Client: My target is the XRE-family helix-turn-helix domain of a DNA-binding transcriptional regulator from Enterobacterales: MVPKRLKEARMEAGLSQAKLSQLLSVEEGVNTRSRFSSYEVGRTEPPFSLVKKIAELLDYPANYFYTEDDDFAKAVLQFHRERTDPESNPHYNSVVIEARKLSSKLDKVRKTVAQLNEYLKE

My starting binder is this nanobody: DVQLVESGGGLVQPGGSLRLSCAASESIISLYNMAWYRQGPGEQRELVAVILRSGTTYYADSVKGRFTISRDNAKNMVYLLMSNLRPEDTAVYYCNRFLGGPWGQGTQVTVSS

How does it sit?

Consultant: All the structures and binding effects here are computed, not measured. Numbering runs sequentially along each chain, not by an antibody scheme.

The binder's L52 and Y58 in CDR2 and F98 in CDR3 gather around target L57, while its L99 rests against target A13 and L58. In CDR1, N33 hydrogen-bonds to the backbone of target E56 and L57, and L31 and Y32 lie against target T84. Each trial starts from the best design so far, the parent.

Client: Is L52T with L99K predicted to give the target a stronger partner?

Consultant: Yes, a far stronger predicted partner, which becomes the parent. T52 gives up leucine's contact with target L57 but adds a hydrogen bond to target E56. K99 leaves the hydrophobic patch to form salt bridges with target D85 and E87. Both plausibly suit these acidic neighbours, but the pose also shifts, so neither earns the credit alone.

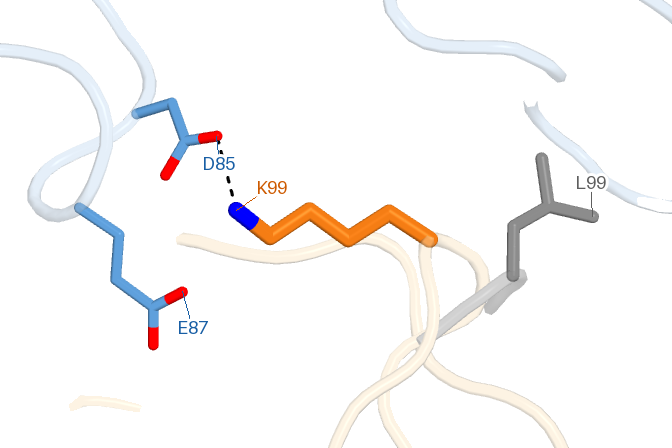
L99K beside target D85 and E87, with the old binder laid onto the new pose, the old side chain gray, the new orange and target residues blue. The close-ups each come from a single predicted structure, whose polar contacts are dashed; the text counts only contacts that most of the models share.

Client: Would one expect Y32K with K99Y to bind less well than the parent?

Consultant: No, comparable binding is expected, and the parent stays. K32 swaps packing on target P86 for a hydrogen bond to T84. Y99 loses both salt bridges but lies against target E12, A13, L58, Y60 and R81. Broad packing may compensate for the lost charge pairing.

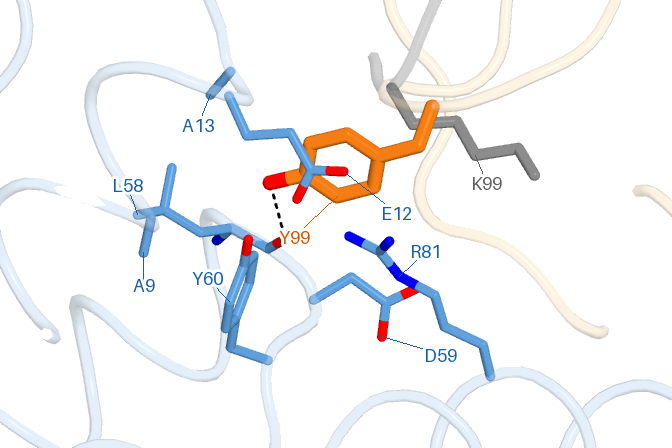
K99Y among target E12, A13, L58, Y60 and R81.

Client: Would S54L with Y58M make the binder better?

Consultant: Probably not; it looks worse. In CDR2, L54 touches target E56 without serine's hydrogen bond. M58 reaches target L23, L24 and L57 as tyrosine does, though a flexible chain may cover them less well than a ring.

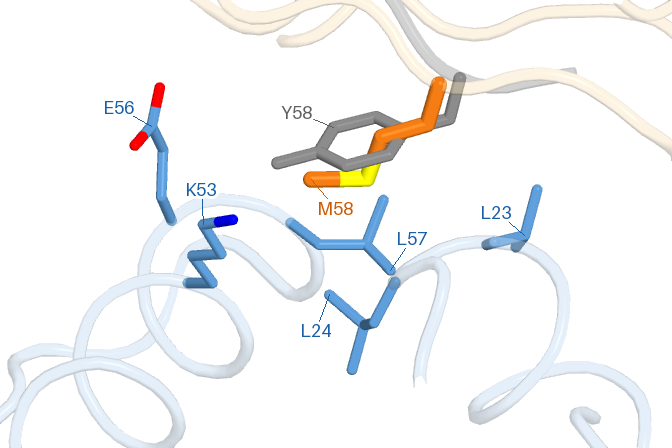
Y58M beside target L23, L24 and L57.

Client: Could you check whether Y58K with Y59R makes a stronger predicted partner?

Consultant: It makes a far weaker one in the prediction. K58 hydrogen-bonds to the backbone of target L23 but loses L24 and L57, while R59 retains the backbone bond to target Q22. A charge on that leucine patch is the likelier problem.

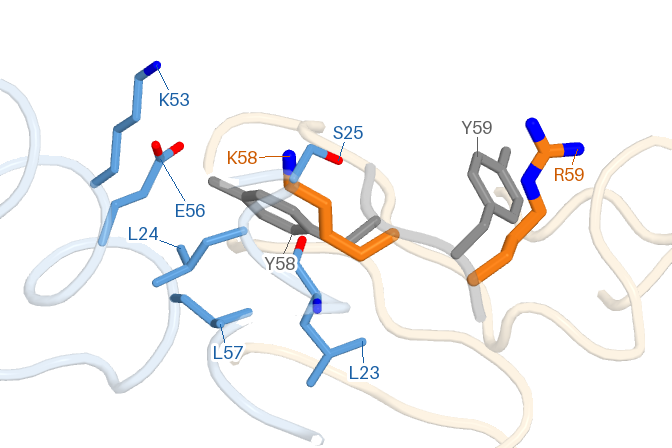
Y58K and Y59R near target L23, L24, S25 and L57.

Client: Is weaker binding predicted for Y58F with F98L?

Consultant: No, better binding is predicted, and both mutations carry forward. F58 still covers target L23, L24 and L57, so the hydroxyl seems dispensable. L98 stays on target L57 and trades target L15 for L58. Elsewhere, binder L47 gains a backbone hydrogen bond to target K19. Either mutation could be responsible.

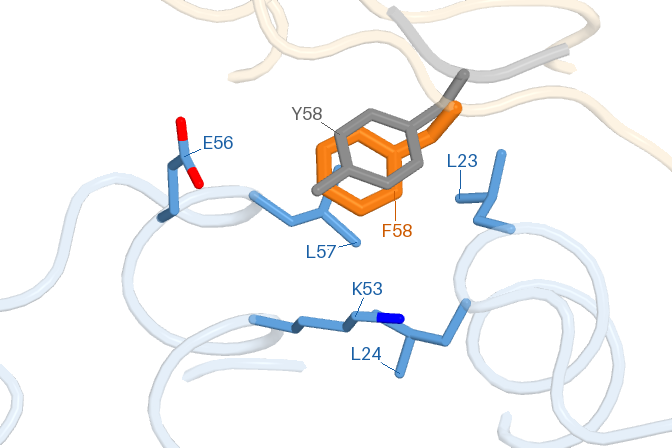
Y58F beside target L23, L24 and L57.

Client: Would T52R with R53G improve it?

Consultant: Probably not; it looks far worse. In the parent, T52 hydrogen-bonds to target E56, and R53 forms a salt bridge with target D59. The variant cannot be placed reliably, so crowding at 52 and a lost charge pair at 53 are only possible explanations.

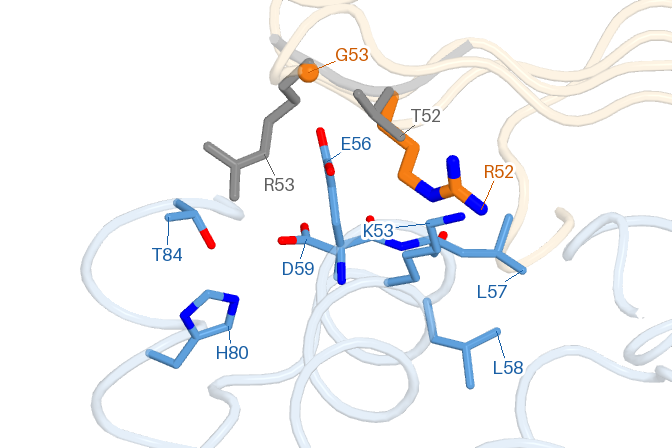
T52R and R53G laid onto the parent's pose, near target E56, D59 and T84.

Client: Is T52F with S54G expected to give a stronger partner?

Consultant: No, a far weaker one is predicted. Both positions lose their hydrogen bonds to target E56, and F52 instead reaches target L23, E27 and L57. The binder shifts, and its N33 loses the bond to the E56 backbone. The new packing may come at the expense of a better overall fit.

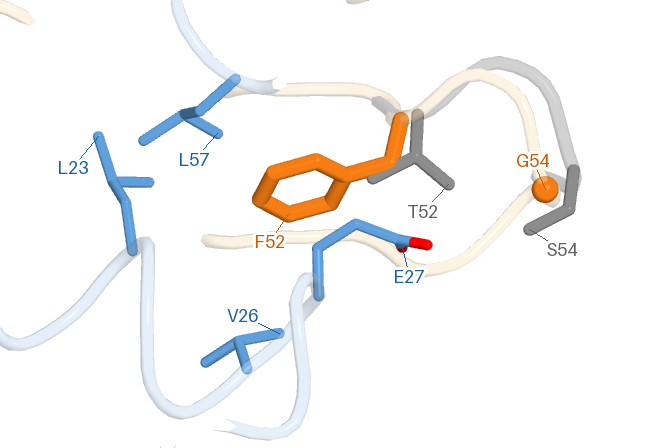
T52F and S54G near target L23, E27 and L57, with the old binder laid onto the new pose.

Client: Would you expect Y32R with V50F to bind less well?

Consultant: Yes, much weaker binding is predicted. The parent's Y32 hydrogen-bonds to target D85 and rests on P86, while its V50 meets target L57. No dependable pose emerges for the variant. Phenylalanine may be too large at 50, or arginine may replace the ring at 32 poorly.

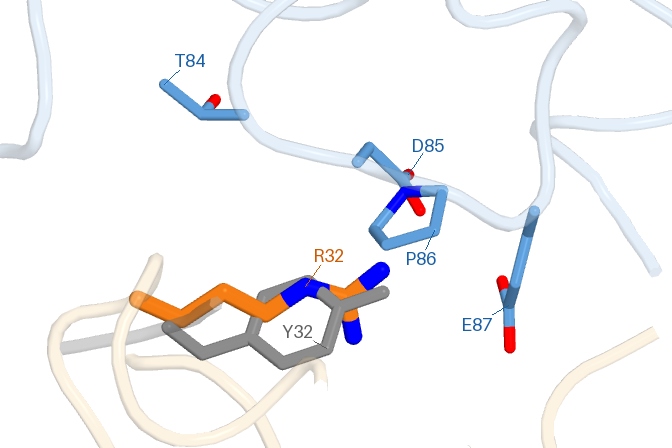
Y32R beside target T84, D85, P86 and E87.

Client: Would L31N with F58L make the binder better?

Consultant: Probably not; it looks much worse. N31 gives up leucine's packing on target P86 and only grazes D59 and T84. The binder's new L58 holds target L23 and L57 but misses L24. Both changes reduce hydrophobic coverage, which may explain the drop.

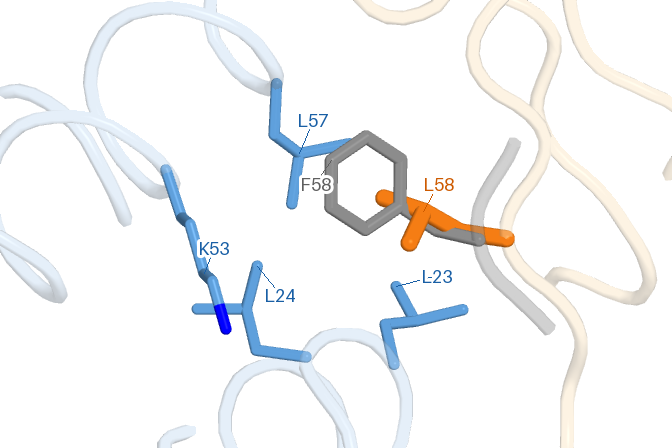
F58L beside target L23, L24 and L57.

Client: Could you check whether T52L with F58H gives a stronger predicted partner?

Consultant: The modelled partner is far weaker. L52 touches target E56 and L57 but cannot make threonine's hydrogen bond, and binder T56 loses E56 too. H58 keeps all three target leucines and bonds to the L23 backbone, yet its more polar ring may suit them less well.

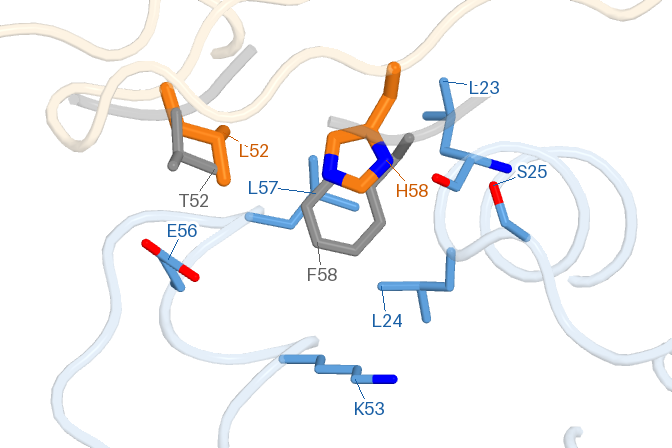
F58H and T52L near target L23, L24, E56 and L57.

Client: Is T52N with R53E expected to bind less well?

Consultant: Yes, far weaker binding is predicted. N52 scarcely reaches target E56. Reversing the charge at 53 replaces the salt bridge to target D59 with one to target R83, and the pose moves. The new pair apparently fails to repay the losses.

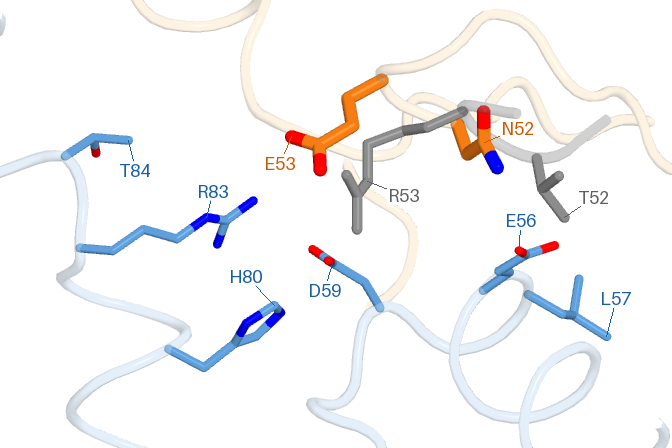
R53E and T52N near target E56, D59 and R83.

Client: Would N33M with T52I help?

Consultant: Probably not; it looks far worse, and its placement is uncertain. Methionine cannot reproduce N33's hydrogen bonds to the backbone of target E56 and L57. Isoleucine branches like threonine but has no hydroxyl for target E56. Losing these polar groups together is a plausible cause.

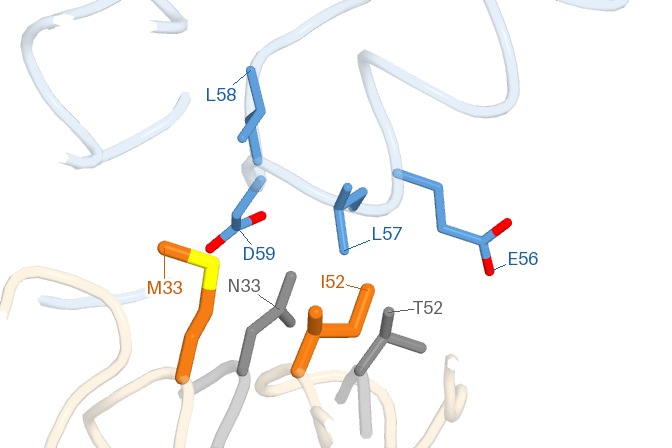
N33M and T52I near target E56, L57, L58 and D59.

Client: Is R53S with L98F expected to make a stronger partner?

Consultant: No, a weaker one is predicted. S53 loses arginine's contacts with target D59 and T84. F98 adds target A13 and L15 to its packing, but neighbouring binder R97 and K99 each lose a salt bridge. The extra hydrophobic contact seems not to offset the lost charge pairs.

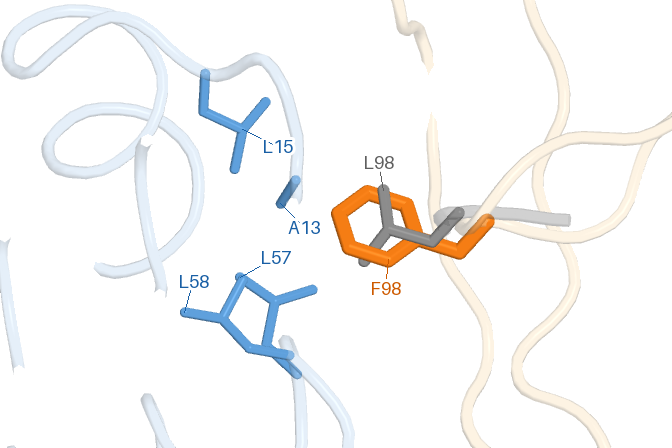
L98F among target A13, L15, L57 and L58.

Client: Would one expect L31Y with S54K to bind less well?

Consultant: No, better binding is expected, and this becomes the parent. Y31 rests on target P86 as leucine does, while K54 loses serine's hydrogen bond and only brushes target E56. The contacts don't explain the gain. Aromatic rings often pair well with proline, and lysine may favor the acidic surroundings, but both ideas are inferences.

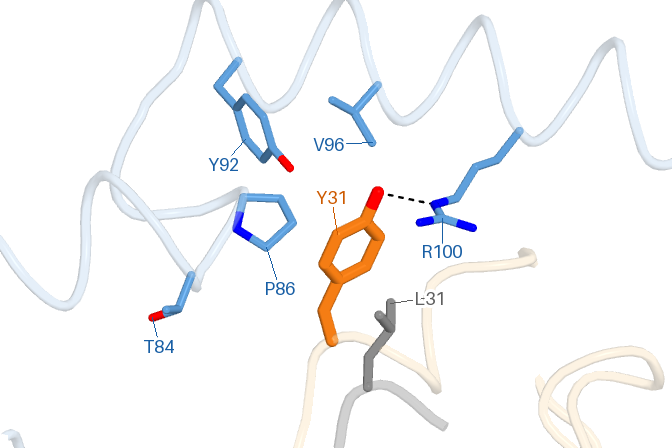
L31Y near target T84, P86 and Y92.

Client: Would E26H with L98D make the binder better?

Consultant: Probably not; it looks far worse. Position 26 in CDR1 has no lasting target contact either way. D98 all but loses target L57, and binder K99 loses both salt bridges. An acid in that hydrophobic spot is the more likely cause.

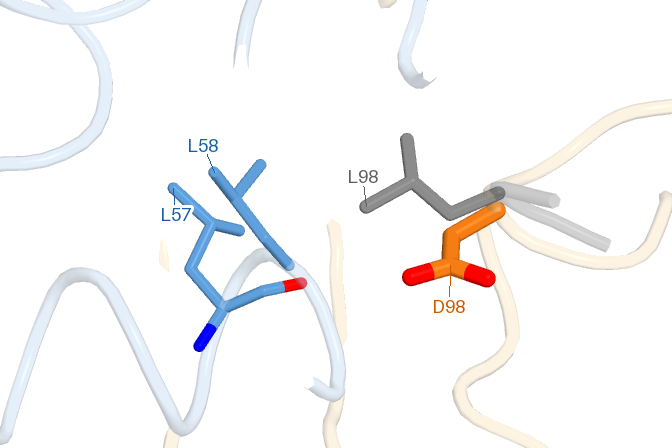
L98D beside target L57 and L58.

Client: Is E26Y with N33F predicted to give the target a stronger partner?

Consultant: No, a far weaker one is computed, with no trustworthy pose. The parent's E26 makes no stable contact, whereas its N33 bonds to the backbone of target E56 and L57. I suspect the bulky ring at 33, which cannot make those bonds.

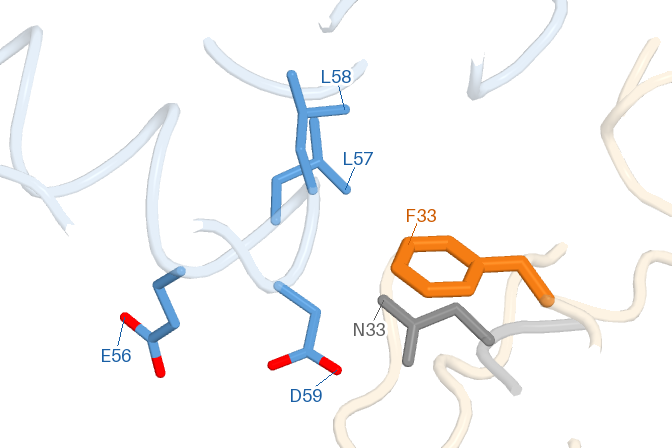
N33F near target E56, L57, L58 and D59.

Client: Would Y31R with N33K be expected to bind less well?

Consultant: Yes, its predicted binding is much weaker. R31 still lies against target P86. K33 exchanges asparagine's two backbone bonds for one to target L58, some packing and a salt bridge with target D59, while binder K99 loses its bridge to target E87. Asparagine's compact fit may matter more than the added contacts, though the ring at 31 is also gone.

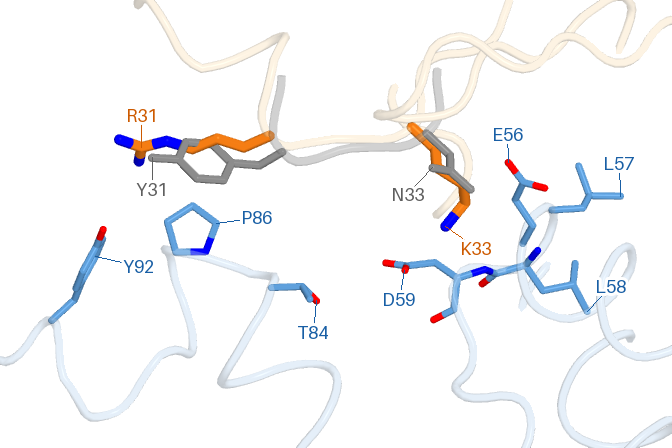
N33K and Y31R near target L57, L58, D59 and P86.

Client: Would T52Y with F58L improve the binder?

Consultant: Probably not; it looks far worse, and no reliable pose shows why. Tyrosine may be too long to replace T52 against target E56, and leucine offers less surface than F58 to target L23, L24 and L57.

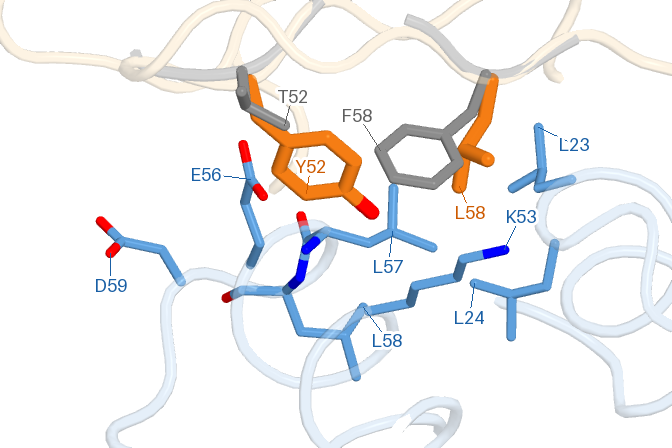
F58L and T52Y laid onto the parent's pose, near target L23, L24, E56 and L57.

Client: Which design comes out best overall?

Consultant: The one carrying L31Y, L52T, S54K, Y58F, F98L and L99K. Its interface is confidently modelled, and it is predicted to bind far better than the start: DVQLVESGGGLVQPGGSLRLSCAASESIISYYNMAWYRQGPGEQRELVAVITRKGTTFYADSVKGRFTISRDNAKNMVYLLMSNLRPEDTAVYYCNRLKGGPWGQGTQVTVSS

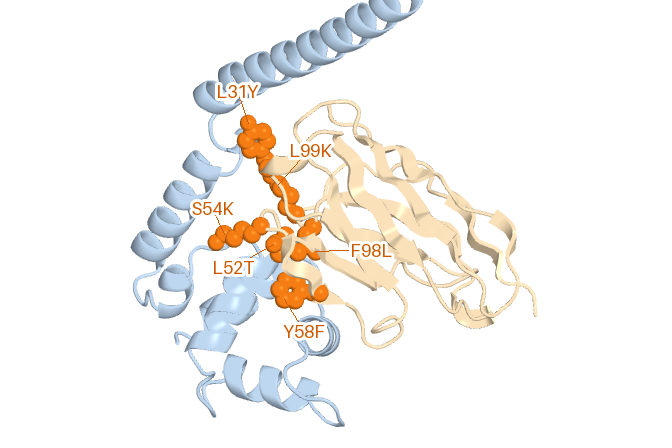
The whole final complex, with the target pale blue, the binder pale orange and side chains that differ from the start as orange spheres.

Client: So what does this target want from a binder?

Consultant: The predictions favor compact hydrogen-bonding side chains at the centre: asparagine at binder position 33 for the backbone of target E56 and L57, and threonine at 52 for E56. Around them they favor hydrophobic cover, with phenylalanine at 58 across target L23, L24 and L57, and valine at 50 and leucine at 98 against L57.

Positive charges suit the acidic edge, where binder R53 pairs with target D59, R97 with target E87, and K99 with target D85 and E87, although tyrosine at 99 does about as well alongside Y32K. Tyrosines at binder positions 31 and 32 cover target P86.

Because the mutations come in pairs, each single-position preference is an inference. With that caution, the predictions argue against larger side chains at 33 or 52, removing the arginine at 53, a charged or non-aromatic residue at 58, and an acid at 98.